The target is a DUF952-domain-containing protein from Dacrymycetaceae.

Target sequence: MSEPTPAPSYIYKILPTAPPTPLPDVFPLSELDRNDGFIHLSVHSQLLRTLSRFFADSEEVSLLKVDYPTVKPQIKWETIKSGEVFPHLYRDLTASDVASWKTLTRRTPGSSGSSNSGWEGALEQSVTEGWLE

Starting minibinder: QTEEERDERIRRIFRRLLRRRGRSSPGLLADVAMFYAQYVPDDMDPEEAARIAVLLLLDGPPGPYSPDAKEARKAAVKKAAQ

In silico complex, binder last:
Amino acid sequence: MSEPTPAPSYIYKILPTAPPTPLPDVFPLSELDRNDGFIHLSVHSQLLRTLSRFFADSEEVSLLKVDYPTVKPQIKWETIKSGEVFPHLYRDLTASDVASWKTLTRRTPGSSGSSNSGWEGALEQSVTEGWLE
Amino acid sequence: QTEEERDERIRRIFRRLLRRRGRSSPGLLADVAMFYAQYVPDDMDPEEAARIAVLLLLDGPPGPYSPDAKEARKAAVKKAAQ
Repeated sequence: MSEPTPAPSYIYKILPTAPPTPLPDVFPLSELDRNDGFIHLSVHSQLLRTLSRFFADSEEVSLLKVDYPTVKPQIKWETIKSGEVFPHLYRDLTASDVASWKTLTRRTPGSSGSSNSGWEGALEQSVTEGWLE
Repeated sequence: QTEEERDERIRRIFRRLLRRRGRSSPGLLADVAMFYAQYVPDDMDPEEAARIAVLLLLDGPPGPYSPDAKEARKAAVKKAAQ
């Protein structure tokens, strides 16, 4: 599978907690990333499903906004079991790769007009604010 | 049984197993669930599937930065299921 057309300007890392400030030179690996031997990243359009499916027990996550051109040489676009194609990073993620980050707080169901996981409203707000591209 | 219902069922088992190891956190739960979704066959018994996912994720060696790590994970799941 290949890179989407058009290529994204940014891709996103979901962290379960806020990163330290200042950002670490090299981000520690999650247990999954350590095990898999690559860092899991998502394009904007993949965030809702990923958060809703796998972060259902979380009230907050942090998103790292990663500069795609900078990491692109070590990205492979790979198909997972579901048939979806995700960007996988085959090197450490560094502070210099990250354009910005923010905390995303899950909304209570129905508070934003969203009907499902509470993540839809939080993501929609980030789009309206111009942060999520 | 829907994907959502199956996910919720297996997640309850993950919570139990992670608590027994003293490792309960939303982040680790997400990691195990994603491992399961990527590597564990859908037709495996849910209790066995969850045990294998937790075992391999927490006790397995680090993967190299290499596409070969994926095939090694699939093979490890098959071996553990024997």

All structures and binding effects here come from computation, not measurement.

## Variant 1

Val40→Leu changes a binder loop residue whose backbone hydrogen-bonds to target Lys81. In the model, this renders the binder far less sticky toward the target, and the starting design remains the incumbent. No reliable bound arrangement emerges. Leucine offers the same backbone groups, so its longer, differently branched side chain may disturb the loop's shape.

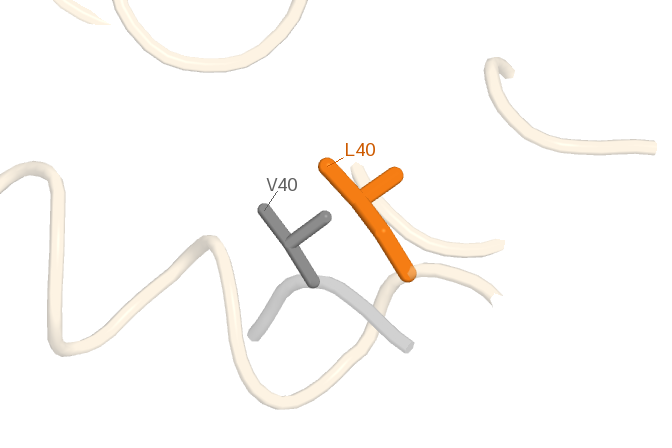
Val40→Leu laid onto the earlier design's pose, old side chain gray and new one orange, with no target residue (blue in the close-ups) near enough to draw. The close-ups each come from a single predicted structure, whose polar contacts are dashed; the text follows the consensus of the predictions, so the two can differ.

## Variant 2

Phe14→Leu, in helix 1, comes with Lys70→Leu, in helix 4. Phe14 has no lasting target contact, while Lys70 rests against target Phe38. Swapped into the incumbent, the pair boosts predicted binding and is carried forward.

Leu14 also makes no lasting contact. Leu70 lies against target Phe38 and Glu78, and binder Ala69 joins it at Phe38, while binder Phe35 and Gly63 lose contact with target Asn35. Leucine plausibly suits an aromatic neighbor better than charged lysine does, but neither change is tested alone.

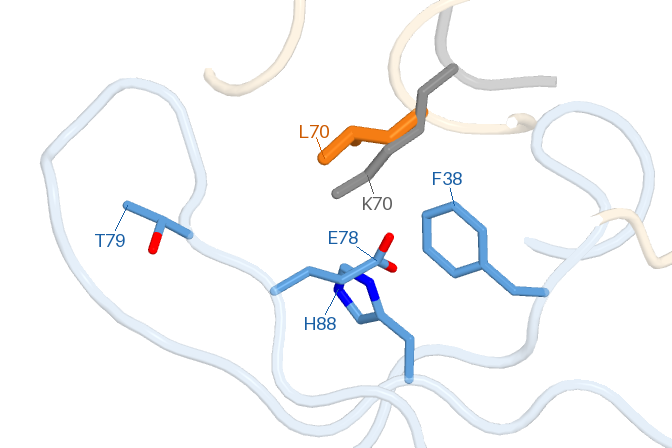
Lys70→Leu with target Phe38, Glu78, Thr79 and His88.

## Variant 3

Leu57→Gln is paired with Tyr65→Lys. Leu57, in helix 3, nestles against target Glu31, Leu32 and Asn35, its backbone bonding to Arg34. Tyr65, in a loop, covers target Gly37, Phe38, Tyr90, Arg91 and Asp92, hydrogen-bonding to the last. The prediction is a worse binder, so the incumbent stays.

Gln57 still meets Leu32 and Asn35 and hydrogen-bonds to the Glu31 backbone. Lys65 forms a salt bridge with Asp92 but otherwise touches only Gly37. The new polar contacts may not repay the lost nonpolar burial, though either change could be responsible.

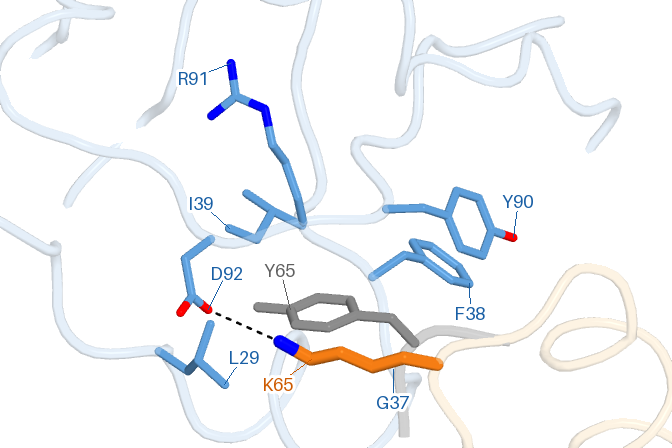
Tyr65→Lys with target Leu29, Gly37, Phe38, Ile39, Tyr90, Arg91 and Asp92.

## Variant 4

Val40→Leu is now applied to the incumbent carrying Leu14 and Leu70, where the Val40 backbone still bonds to target Lys81. The computed effect is strongly unfavorable for binding, and the change is dropped. Again the model finds no convincing complex. Seeing this in both backgrounds suggests that the loop depends on valine's shape.

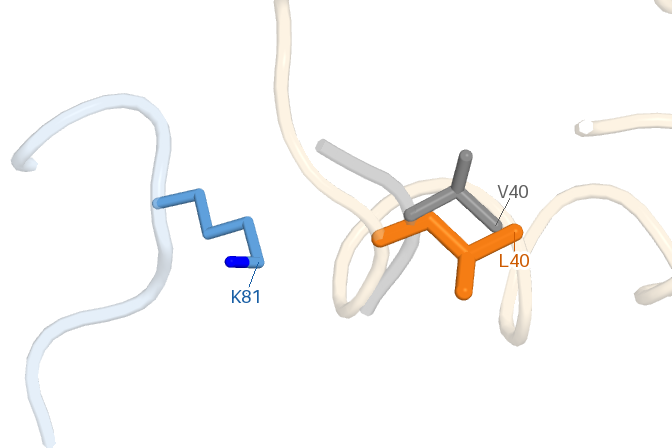
Val40→Leu with target Lys81.

## Variant 5

Ala81→Leu alters the end of the binder's helix 4, which has no persistent target contact. Predicted affinity afterward stands above that of the incumbent, and this variant takes its place.

Leu81 stays clear of the target too. Elsewhere, the binder's Pro61 backbone gains a hydrogen bond to target Arg34, binder Ala69 shifts from target Phe38 to Gly37, and binder Arg73 loses its bond to the target Asn35 backbone. These shifts do not clearly explain the gain; leucine may steady the binder's own fold.

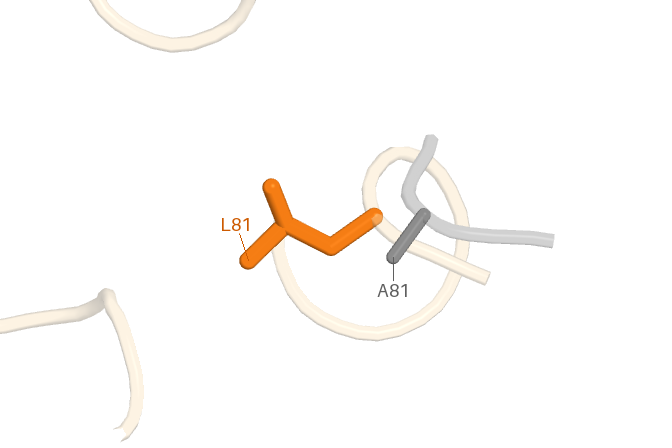
Ala81→Leu, with no target residue close enough to draw.

## Variant 6

Ala30→Ile enlarges a helix 2 residue tucked against target Phe54 and Phe55. This leaves the modelled binder much less sticky, and it is set aside.

Ile30 keeps Phe55, loses Phe54 and reaches target Ile14, Leu15 and Pro16. Binder Pro26, Leu29 and Met34 lose their contacts with target Ser58, Asp57 and Leu32, respectively. The added bulk probably pushes helix 2 out of its seat.

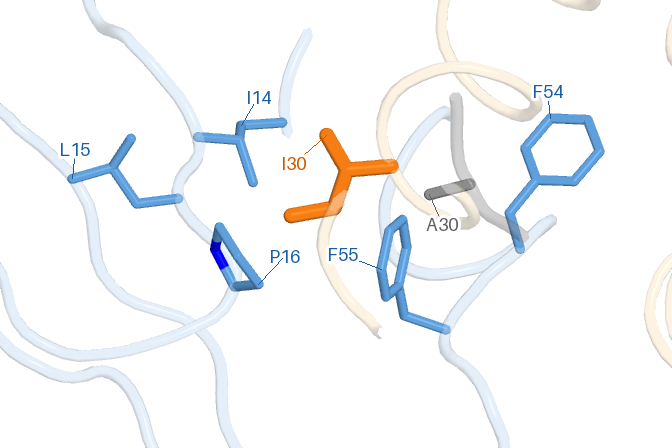
Ala30→Ile with target Ile14, Leu15, Pro16, Phe54 and Phe55.

## Variant 7

Glu3→Leu and Asp31→Gln are made together. Glu3, in helix 1, forms salt bridges with target Arg49 and Arg53. Asp31, in helix 2, bonds to the target Glu31 backbone and leans on Leu32. Placed in the incumbent, they leave predicted binding about the same and are not kept.

Leu3 only grazes the arginines, while Gln31 bonds to the backbones of both Glu31 and Leu32. Either the salt bridges contribute little or the two changes offset each other.

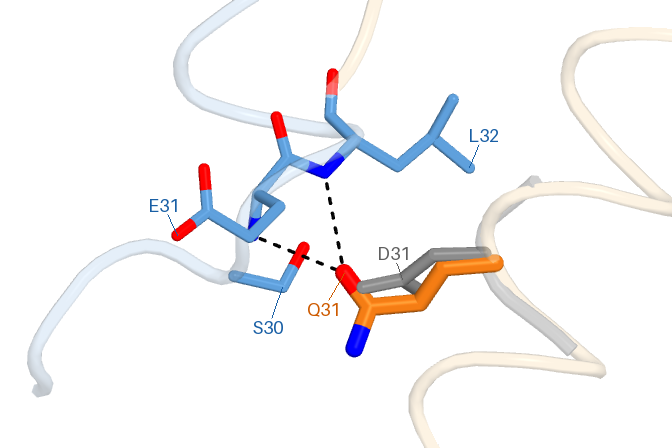
Asp31→Gln with target Ser30, Glu31 and Leu32.

## Variant 8

Leu57→Met accompanies Arg73→Gln. Leu57 sits against target Glu31, Leu32 and Asn35, and Arg73, in helix 4, hydrogen-bonds to that same Asn35. The pair is probably neutral by prediction, and the incumbent holds.

Met57 reproduces leucine's contacts, including the backbone bond to target Arg34. Gln73 bonds to target Asn35 and Asp36. Each seems to preserve the relevant chemistry: a flexible nonpolar chain at 57 and a hydrogen-bond donor at 73.

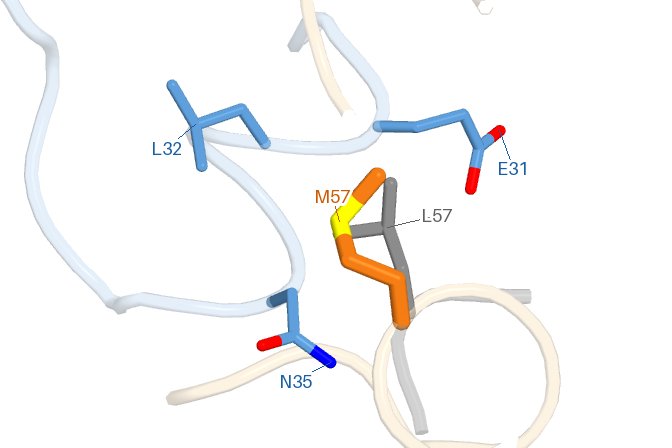
Leu57→Met with target Glu31, Leu32 and Asn35.

## Variant 9

Ala30→Val adds two methyl groups where the binder meets target Phe54 and Phe55. The modelled effect on binding is highly unfavorable, so alanine stays.

Like isoleucine, Val30 trades Phe54 for target Ile14 and Pro16. Binder Pro26, Leu28 and Leu29 lose their target contacts, and binder Arg6 ends up near the like-charged target Arg53. Even a modest branched side chain appears enough to displace the helix.

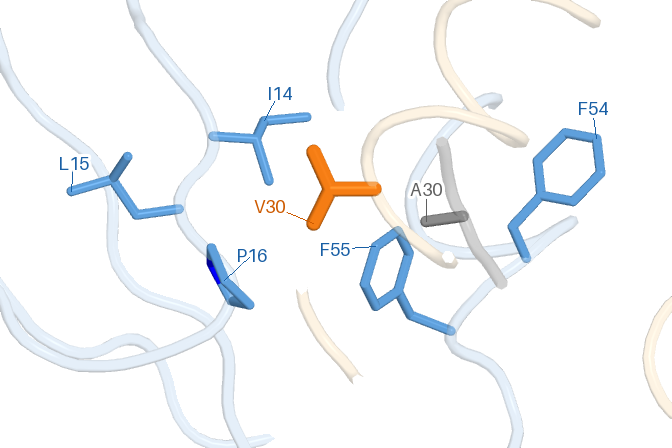
Ala30→Val with target Ile14, Leu15, Pro16, Phe54 and Phe55.

## Variant 10

Pro61→Asp changes a loop residue whose backbone bonds to target Arg34. Expected affinity is roughly level with that of the incumbent, which is retained. Asp61 only brushes target Arg34 and Asn35, forming no steady salt bridge. The lost backbone bond seems to matter little.

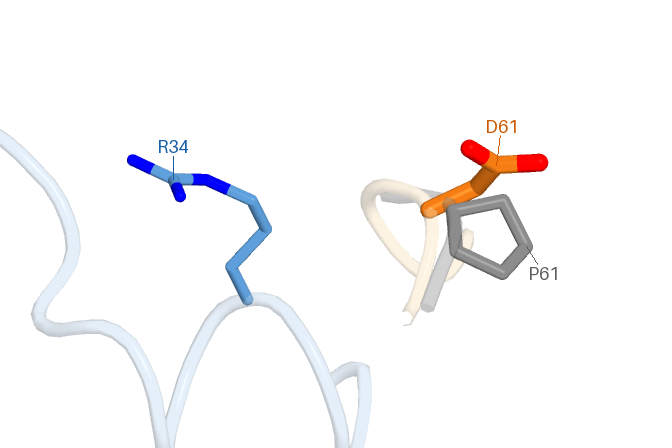
Pro61→Asp with target Arg34.

## Variant 11

Leu29→Phe replaces a helix 2 residue lying against target Asp57. The binder comes out no more or less sticky in the model, and leucine is kept.

Phe29 makes only glancing contact with target Phe54 and Asp57. Binder Arg11 loses its salt bridge to Asp57, and binder Ala30 its contact with Phe54. The contacts do not explain why these losses are tolerated.

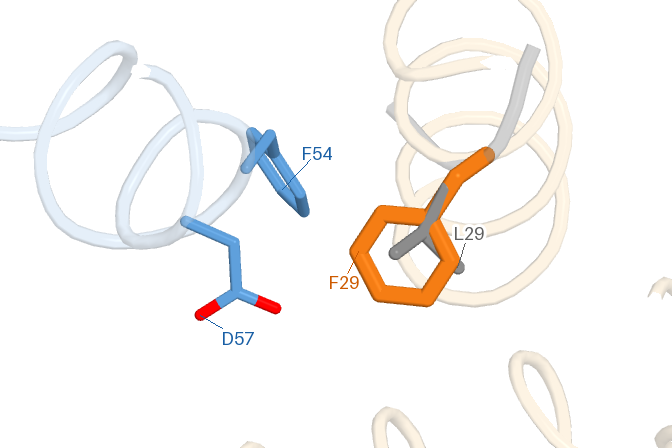
Leu29→Phe with target Phe54 and Asp57.

## Variant 12

Tyr65→His shrinks the ring that spans target Gly37, Phe38 and Tyr90 through Asp92. Introduced into the incumbent, it does not appreciably alter predicted binding and is not adopted.

His65 holds no consistent target contact, while binder Gly63 and Arg73 regain bonds to the target Asn35 backbone. Tyrosine's broad footprint is apparently replaceable. That casts some suspicion on Gln57 in variant 3, although lysine at 65 may have its own cost.

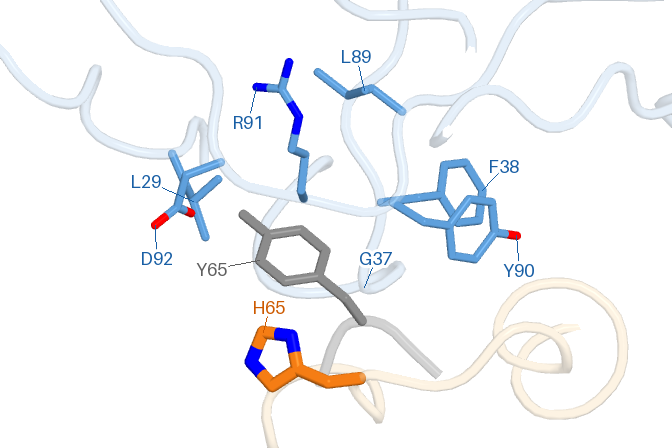
Tyr65→His with target Leu29, Gly37, Phe38, Leu89, Tyr90, Arg91 and Asp92.

## Variant 13

Pro61→Gly removes the rigid ring from the residue whose backbone bonds to target Arg34. The model points to a neutral change, and the incumbent stands.

Gly61 merely skims target Arg34 and Asn35. Binder Leu57 loses its backbone bond to Arg34, and binder Tyr65 gains one to target Gly37. As with aspartate, the loop seems to manage without proline.

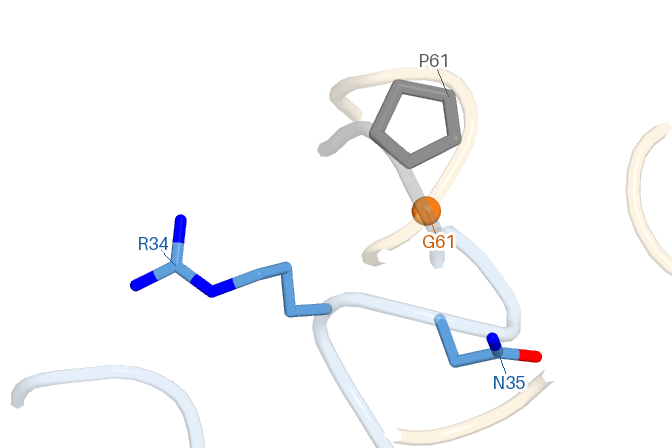
Pro61→Gly with target Arg34 and Asn35.

## Variant 14

Ala33→Leu and Gln38→Asn both fall in helix 2. Ala33 touches target Phe54, and Gln38 lightly approaches target Asp36, Phe38, His40, Ile80 and Lys81. Their combined computed effect on binding is about neutral, and neither is carried forward.

Leu33 still meets Phe54, Asn38 settles against Ile80, and binder Arg11 loses its salt bridge to target Asp57. Position 33 seems to have more room beside Phe54 than position 30 does.

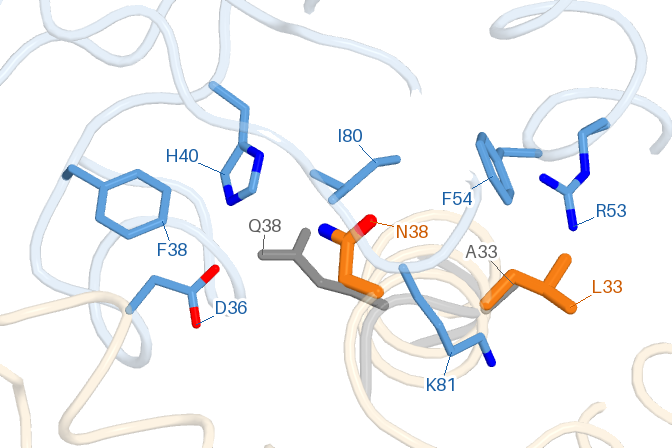
Gln38→Asn and Ala33→Leu with target Asp36, Phe38, His40, Arg53, Phe54, Ile80 and Lys81.

## Variant 15

Leu57→Tyr puts an aromatic ring where leucine meets target Glu31, Leu32 and Asn35. Predicted affinity falls far below that of the incumbent, so leucine remains.

Tyr57 touches Glu31 and Leu32 and bonds to the Leu32 backbone, but its own backbone bond moves from target Arg34 to Asn35. Binder Leu28 and Asp31 lose contacts with target Glu31, and binder Leu56 loses its bond to Asn35. The rigid ring probably crowds a space that flexible methionine can fit.

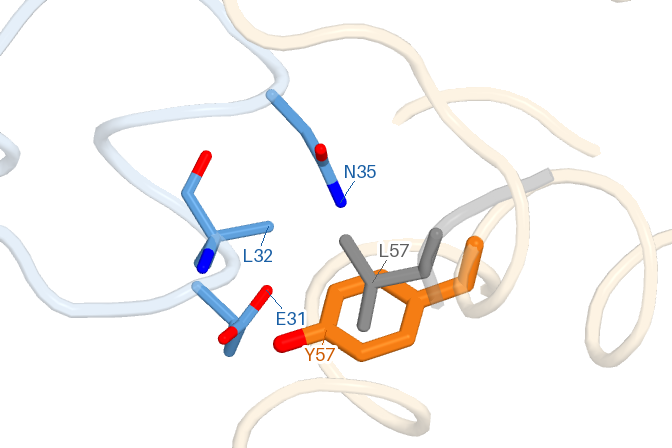
Leu57→Tyr with target Glu31, Leu32 and Asn35.

## Variant 16

Phe35→Ser is combined with Pro61→Trp. Phe35, in helix 2, rests on target Leu32, and the Pro61 backbone bonds to target Arg34. Together they render the binder far less sticky by prediction, and both are discarded.

No dependable binding pose results. Since position 61 accepts aspartate and glycine, losing phenylalanine's nonpolar bulk is a reasonable suspect, but tryptophan could also disrupt the loop.

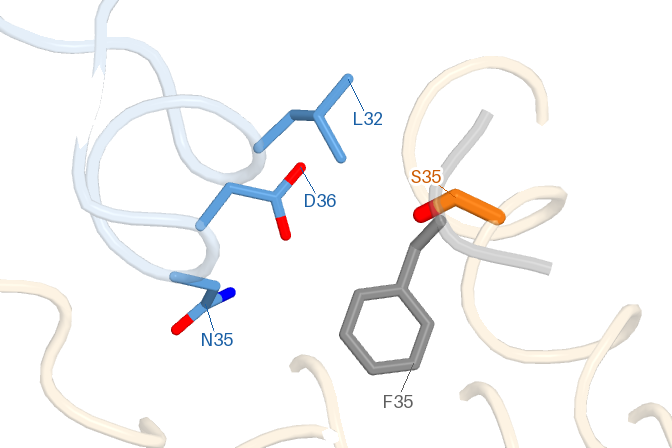
Phe35→Ser with target Leu32, Asn35 and Asp36.

## What the predictions favor

The best design is variant 5, carrying Phe14→Leu, Lys70→Leu and Ala81→Leu. Its modelled interface is confident, and it is predicted to bind far better than the starting design.

Final sequence: QTEEERDERIRRILRRLLRRRGRSSPGLLADVAMFYAQYVPDDMDPEEAARIAVLLLLDGPPGPYSPDALEARKAAVKKALQ

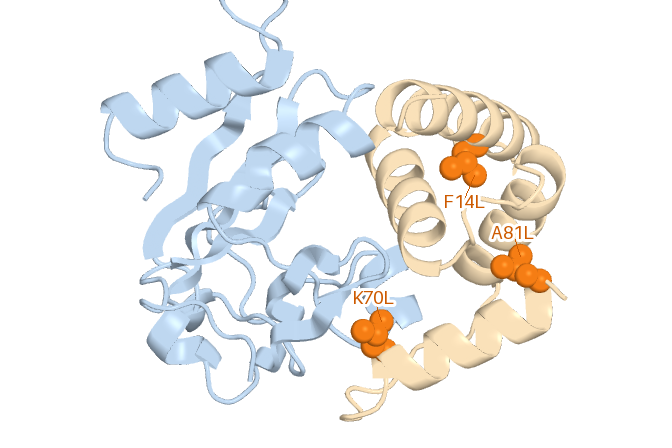
The final complex, target pale blue and binder pale orange, with side chains that differ from the start as orange spheres.

The predictions favor a closely fitting helix 2, with binder Ala30, Ala33, Met34 and Ala37 covering target Phe54, and Met34 and Phe35 against target Leu32. Position 30 does best small, position 40 as valine by target Lys81, and position 57 as leucine, or perhaps methionine, against target Glu31, Leu32 and Asn35. Backbone bonds from binder residues 56 to 63 line target Arg34 and Asn35, and a donor at binder 73 also reaches Asn35.

Leucine at binder 70, beside target Phe38, is favored jointly with Leu14. Leucine at binder 81 helps without touching the target. Binder positions 3, 29, 31, 33, 38, 61 and 65 each accept some substitution, though several only as tested in pairs.

The predictions argue against branched residues at 30, leucine at 40, tyrosine at 57, and the pairs Gln57 with Lys65 and Ser35 with Trp61. On this target, a new contact appears to be worth little if it displaces the neighbors already in place.